# Side-chain changes in a minibinder against a DUF5615 protein

The target was a bacterial DUF5615 domain-containing protein, and the sequence used may represent a single domain of it. Its binding site comprised one face of a helix, a neighbouring strand, and nearby loop and helical residues.

Target sequence: MKIKLMLDEDVQIELASALKAEGIDAISAQEFGRKGLPDEEQLNFANNNGRVIFTYNVGDFVKLHGTFITQGRDHQGIVVSKQLPISQALKGLLRLVNTLSADEMANRLEFLSNWLE

Starting binder, with 64 residues and three helices: MSKEERRKETLEAVLELLKTLKELIERYEEKIKNGEDAEKEYETYKKQYKQYFGPNNLKKILKQ

Folding the sequences together gives this model.
């Protein structure tokens, strides 16, 4: 099954459009009025929609991943990155989505920097 | 927030995750020794620990 993405509120909404132009099923949290919600609620929304979340909020989502592991809770996957221009974020996300399946991404946290080479 | 503060926050979060994974690895290793069916979780935590602790990942975090 191919990865479906959700872009967190801090990610450029135009990145969702760029991903869609490349044939990737991507949505933005901004499109669903989810600005200002706690990070756990954002992750839960992505999980309930079968989506891997992409975010520039590295520290908080690394901590959230650790919390889910400790609690034995499942998620559909987290990709974290420092702030990047859209073209670089797109390149990394395309490589990731073309390499990993949705099943392989489940319960994992990936650093986008490892996918930019 | 400054770039350096963000890098520190990221590093601290990763170190805490590594600590959590190490504790879980030890816990599930003990479960396996006691005959419990915990091998899948044990291998999952070891894989993630190796991935996040790996020198390439840490170098990239420190360069952010």
């Amino acid at each position: 099954m191919k990865i479906k993405l959700m872009l967190d509120e801090d990610v450029q909404i135009e990145l969702a459009s760029a991903l869609k132009a490349e044939g990737i099923d991507a949505i933005s949290a901004q499109e669903f009025g989810r600005k200002g919600l706690p990070d756990e609620e954002q992750l839960n929304f992505a999980n309930n929609n079968g989506r891997v979340i992409f975010t520039y909020n590295v520290g908080d989502f690394v901590k959230l991943h650790g919390t889910f592991i400790t609690q034995g809770r499942d998620h559909q996957g987290i990709v974290v990155s420092k702030q990047l221009p859209i073209s670089q974020a797109l390149k990394g996300l395309l490589r990731l989505v073309n390499t990993l399946s949705a099943d392989e991404m489940a319960n994992r946290l990936e650093f986008l920097s490892n996918w930019l080479e | 927030m400054s770039k350096e503060e963000r890098r520190k926050e990221t590093l601290e979060a990763v170190l805490e995750l590594l600590k959590t994974l190490k504790e879980l690895i030890e816990r599930y290793e003990e479960k396996i020794k006691n005959g419990e069916d915990a091998e899948k979780e044990y291998e999952t935590y070891k894989k993630q620990y190796k991935q996040y602790f790996g020198p390439n990942n840490l170098k990239k975090i420190l360069k952010q």

Initially, binder helix 1 laid T10, A13, L17 and L24 along the target helix from V58 to I69. Helix 2 met the target strand through Q51 and Y52, helix 3 reached target S113 and N114, and all three touched target F111.

All structures were computed, and every statement about binding came from a prediction, not a measurement. Each trial changed the best binder so far, called the template.

## 1. A13→I

The A13→I change in helix 1 was predicted to destabilize the complex. Like alanine, isoleucine lay against target G59, V62 and K63, but contacts elsewhere rearranged: binder T10 left target V58, while binder L21 reached target I69. The branched side chain may have been too bulky for the helices to sit as closely.

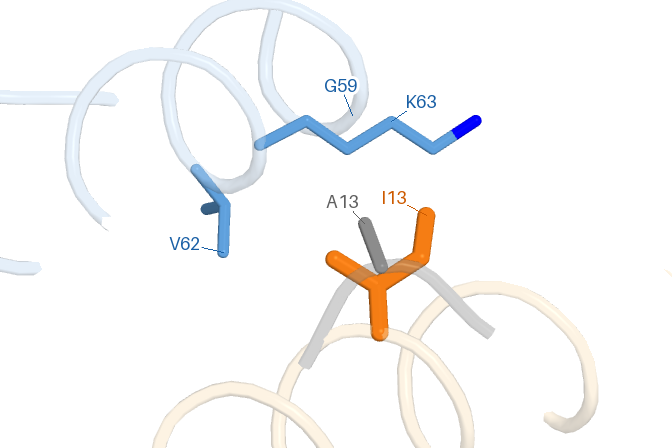
A13→I beside target G59, V62 and K63, with the old side chain gray, the new one orange and target residues blue. The close-ups each come from a single predicted structure, whose polar contacts are dashed; some don't hold up in repeat predictions, and the text doesn't count them.

## 2. Y52→D

With Y52→D in helix 2, the design ranked far worse. Tyrosine had covered target L109 and F111 and hydrogen-bonded to the L109 backbone, whereas the variant could not be placed reliably. A short, charged side chain was probably ill suited to this hydrophobic patch.

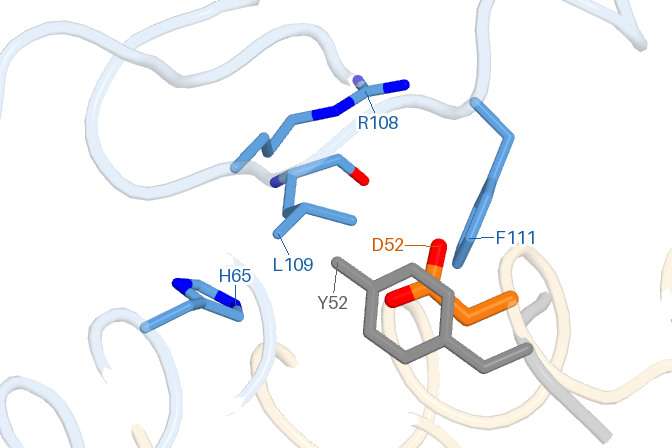
Y52→D laid onto the template's pose, with target H65, R108, L109 and F111.

## 3. Q51→R/Q64→H

Combining Q51→R in helix 2 with Q64→H at the C terminus left the ranking about level, and the template was retained. Arginine replaced a hydrogen bond to target E110 with a salt bridge, but also lay against the positively charged target R108. Histidine gave up glutamine's contact with target K82. Gains and losses may have cancelled.

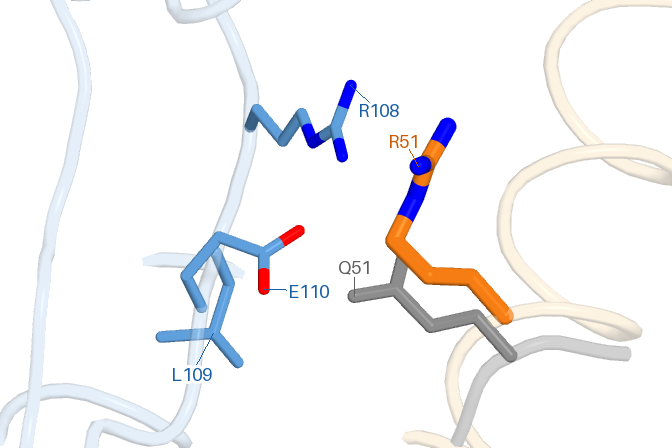
Q51→R with target R108, L109 and E110.

## 4. A13→W/T20→G

The helix 1 pair A13→W/T20→G came out far behind in the prediction. A13 had nestled against the target helix and T20 had grazed target G66 and T70, but the variant had no dependable pose. Tryptophan may have crowded the interface, or glycine may have weakened the binder helix.

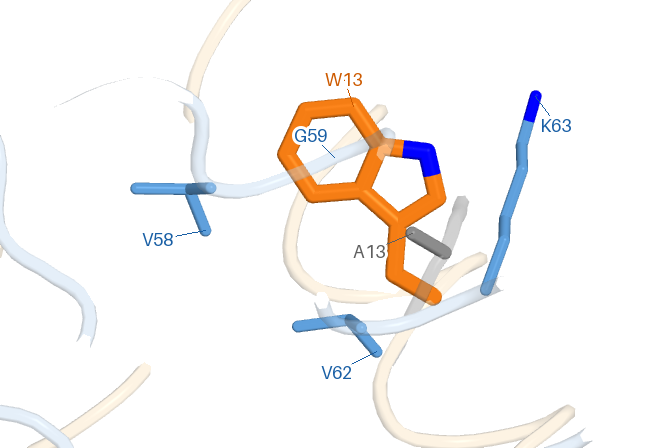
A13→W with target V58, G59, V62 and K63.

## 5. L17→A

L17→A, midway along helix 1, ranked about the same as the template and was not kept. Leucine had contacted target V62 and H65; in a shifted pose, alanine met target G66 and I69. Binder E9 gained a salt bridge to target K63 and binder T20 reached target T70, which perhaps compensated for the lost packing.

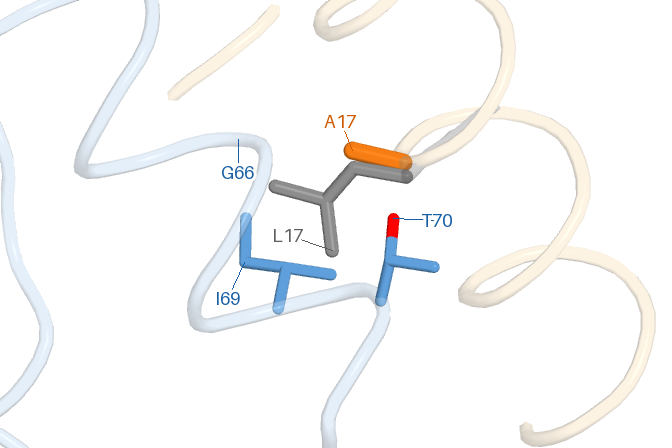
L17→A with target G66, I69 and T70, the old binder laid onto the new pose.

## 6. A13→L/K60→L

Together, A13→L/K60→L were predicted to impair binding. L13 retained target G59 and V62 but lost K63, and binder T10 again left target V58. In helix 3, L60 could not form lysine's salt bridge with target E117. Either crowding at position 13 or the missing charge could have been responsible.

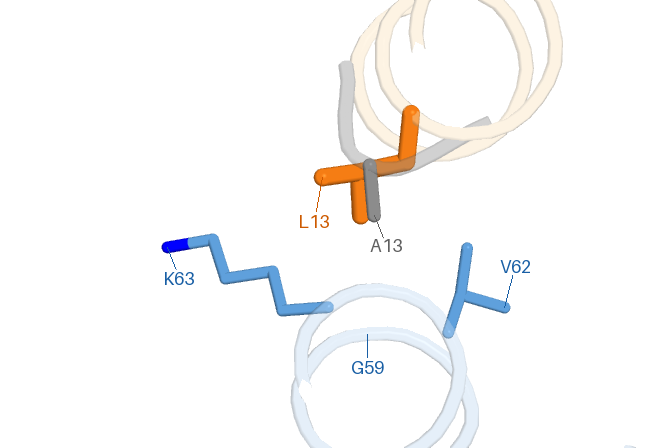
A13→L with target G59, V62 and K63.

## 7. V14→A/Y45→F

The V14→A/Y45→F variant underperformed in silico. V14 in helix 1 had touched target F111, and Y45 in helix 2 had touched target I69. Without a reliable pose, the loss of valine's hydrophobic bulk could not be distinguished from that of tyrosine's hydroxyl.

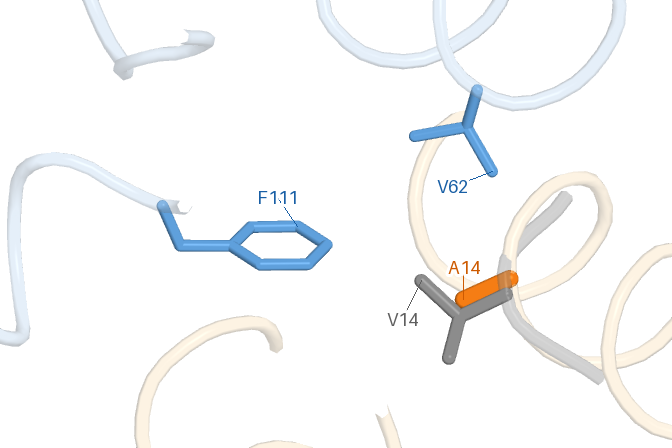
V14→A with target V62 and F111.

## 8. A13→G/L17→P

Introducing A13→G/L17→P made the design rank worse. Both original residues had rested on target V62, and the variant's placement was uncertain. Glycine is flexible and proline interrupts backbone hydrogen bonding, so either could have disturbed helix 1.

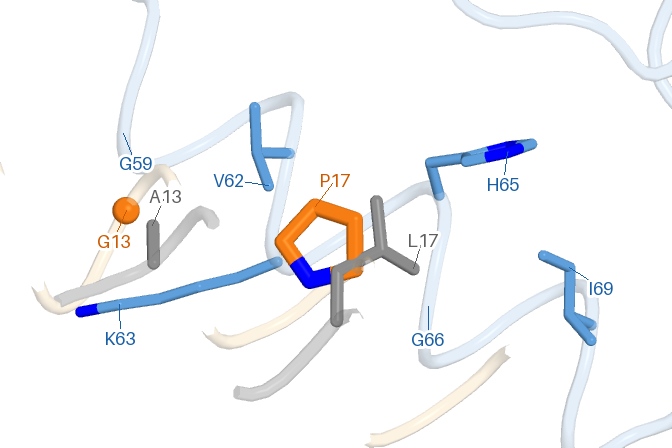
A13→G/L17→P laid onto the template's pose, with target G59, V62, K63, H65, G66 and I69.

## 9. Q51→K

On its own, Q51→K was predicted to destabilize the complex. Lysine lost the hydrogen bond to target E110 and put a positive charge near target R108, while binder Q48 and K60 also lost hydrogen bonds. Unlike arginine in trial 3, it apparently incurred repulsion without a compensating salt bridge.

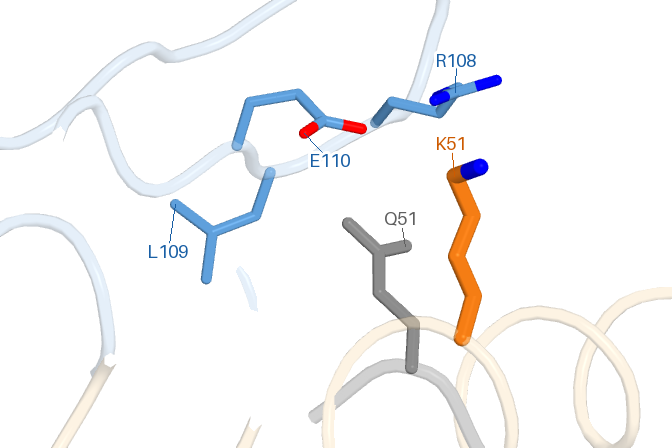
Q51→K with target R108, L109 and E110.

## 10. Q48→D/I61→W

Q48→D/I61→W, in helices 2 and 3, came out behind in the prediction. Glutamine had hydrogen-bonded to target H65 and the N107 backbone, whereas the shorter aspartate held no lasting contact. Tryptophan stayed on target F111, but binder V14 lost touch with that ring. Lost polar bonds and added bulk were both plausible causes.

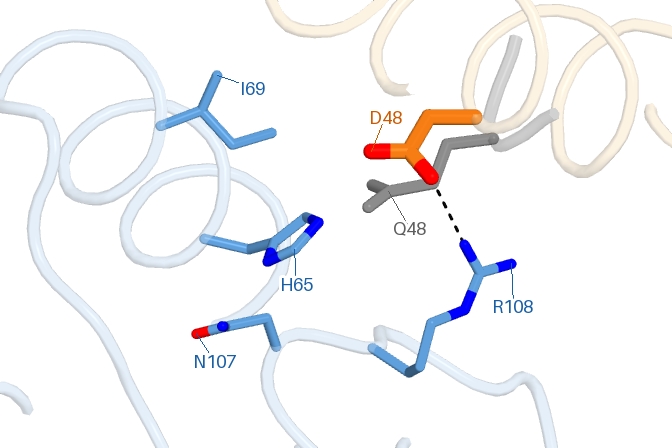
Q48→D with target H65, I69, N107 and R108.

## 11. L21→A

The helix 1 change L21→A was predicted to impair binding. Leucine had only brushed target I69, yet the variant could not be positioned with confidence. So marginal a contact hardly explained the result; leucine may also have supported the binder's own fold.

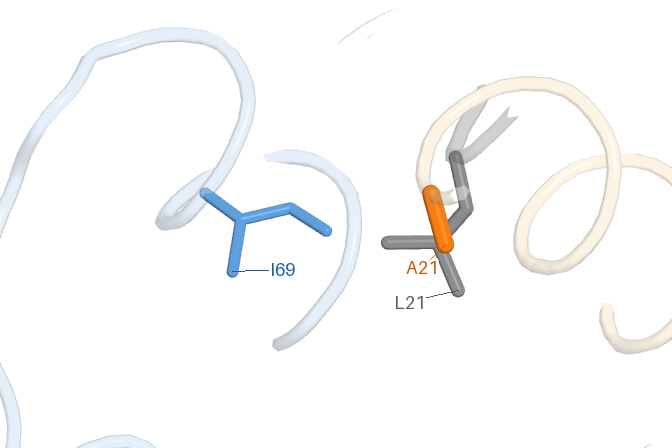
L21→A with target I69.

## 12. T10→F

With T10→F, early in helix 1, the binder underperformed in silico. Phenylalanine kept threonine's contact with target V58 and extended to F111. However, binder V14 lost target F111 and binder K60 lost its hydrogen bond to target N114, suggesting that the ring displaced existing interactions.

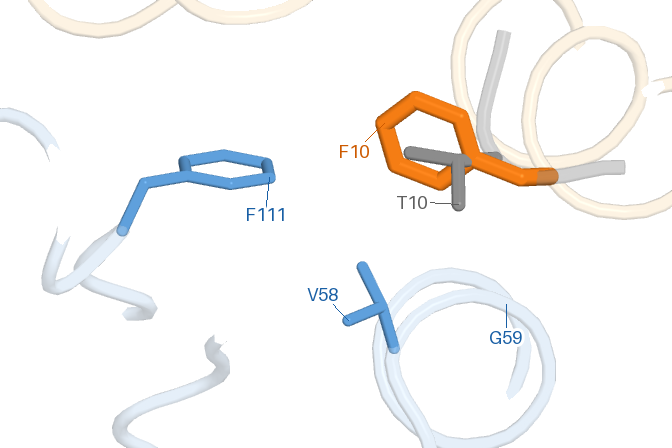
T10→F with target V58, G59 and F111.

## 13. T10→I/E23→N

The helix 1 changes T10→I/E23→N were predicted to stabilize the complex, and this variant became the template. Isoleucine lay against target V58 as threonine had, while position 23 made no persistent target contact before or after. A modestly sized, fully nonpolar side chain may have suited the valine better, although neither change was tested alone.

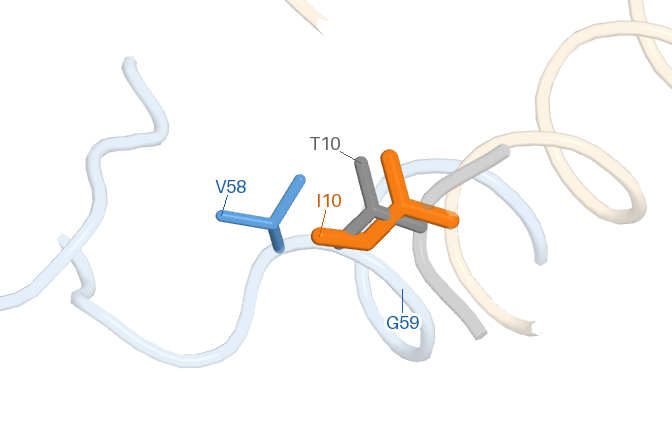
T10→I with target V58 and G59.

## 14. Y52→I/K60→R

Y52→I/K60→R ranked about level with the new template and was not carried forward. Isoleucine lost the hydrogen bond to the target L109 backbone and only skimmed F111. Arginine settled against target N114, which lysine touched only lightly in this template, and binder T20 gained target I69. These gains may have offset the loss of tyrosine.

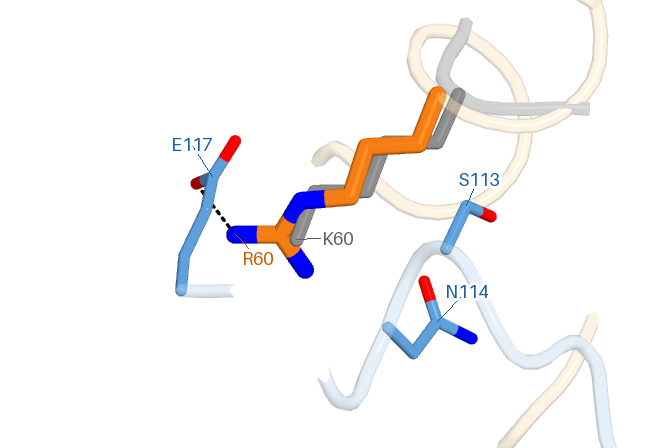
K60→R with target S113, N114 and E117.

## 15. T44→S

In helix 2, T44→S came out ahead in the prediction and entered the template. Threonine had made no stable target contact, and serine merely grazed target R108. However, binder K47 and Q48 now lay against that arginine, and binder Q51 hydrogen-bonded to it. Removing a methyl group may have let R108 settle along helix 2.

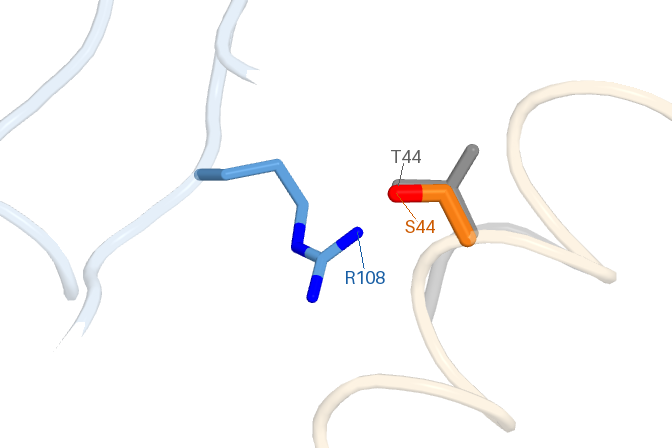
T44→S with target R108.

## 16. Q51→W/Y52→M

The adjacent changes Q51→W/Y52→M were predicted to impair binding severely. Tryptophan touched target R108 and E110 without glutamine's hydrogen bonds, while methionine lost target L109 and scarcely reached F111. Binder K47 and Q48 also withdrew from target R108. The pair probably loosened the hold on the strand, though their separate shares were unknown.

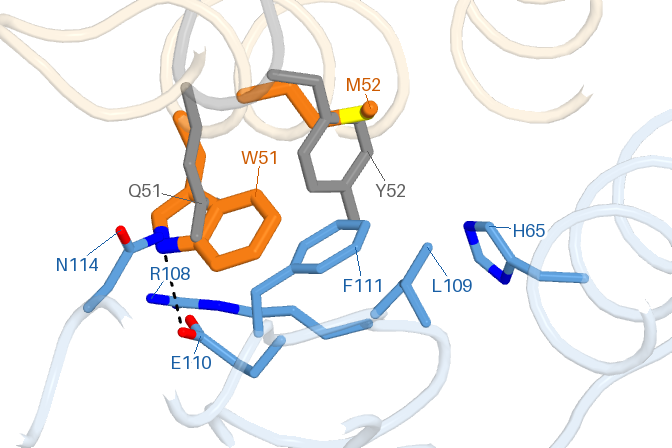
Q51→W/Y52→M with target H65, R108, L109, E110, F111 and N114.

## 17. A13→D/Q48→E

A13→D/Q48→E underperformed by a wide margin in silico. A13 had fitted against target G59, V62 and K63, and Q48 had engaged target H65 and R108; no trustworthy pose emerged for the variant. Burying a carboxylate at either position could have been costly.

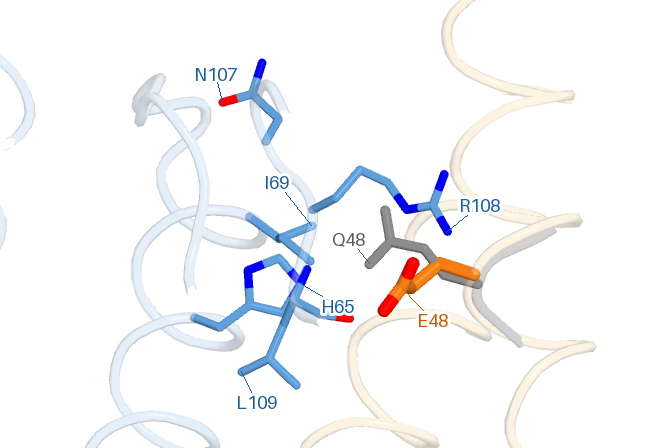
Q48→E laid onto the template's pose, with target H65, I69, N107, R108 and L109.

## 18. R7→Q/F53→S

R7→Q/F53→S, in helices 1 and 2, was predicted to improve binding, and both changes were kept. Neither position consistently touched the target before or after, so the contacts did not explain the gain.

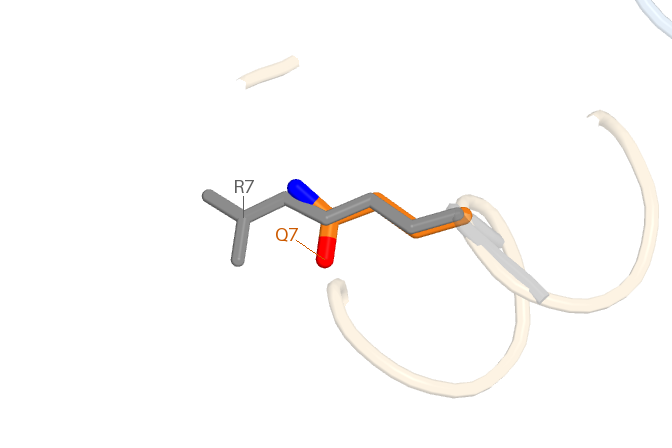
R7→Q, with no target residue close enough to be drawn.

## The resulting design and the target's preferences

The best design carried R7→Q/T10→I/E23→N/T44→S/F53→S. It ranked far better than the starting binder, and its interface was predicted with confidence.

Final sequence: MSKEERQKEILEAVLELLKTLKNLIERYEEKIKNGEDAEKEYESYKKQYKQYSGPNNLKKILKQ

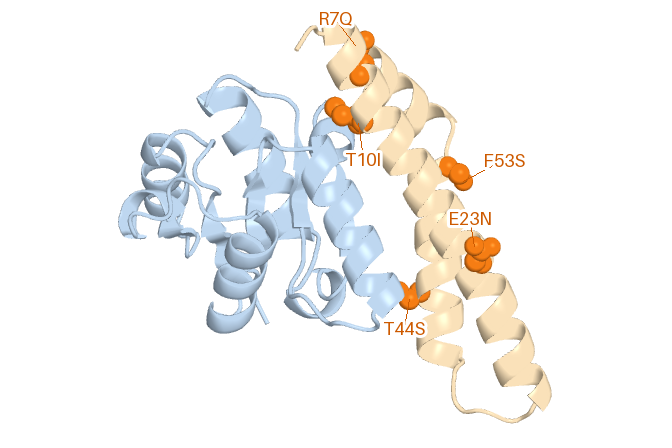
The final complex, with the target pale blue, the binder pale orange and side chains that differ from the start as orange spheres.

Along the target helix, the predictions favored nonpolar binder side chains matched to the available space: I10 on target V58, the small A13 against target V62 and K63, and L21 and L24 around target I69. Binder position 17 accepted leucine or, with a shifted pose, alanine. Target F111 was surrounded by binder V14, Y52, N57 and I61.

Around the strand, the predictions favored neutral hydrogen-bonding groups: binder Q48 for target H65, Q51 for target R108 and E110, and Y52 for the target L109 backbone, with a small serine nearby at position 44. Replacement of Y52 was tolerated only as isoleucine alongside K60→R. Binder N57 and K60 completed the interface by hydrogen-bonding to target N114.

The single changes that the predictions disfavored were T10→F, A13→I, L21→A, Q51→K and especially Y52→D. Every variant that replaced A13, put an acid at position 48, or introduced glycine or proline into helix 1 also fell behind, although most of that evidence came from paired changes. In the models, this target preferred a close, uncrowded hydrophobic fit bordered by well-placed hydrogen bonds.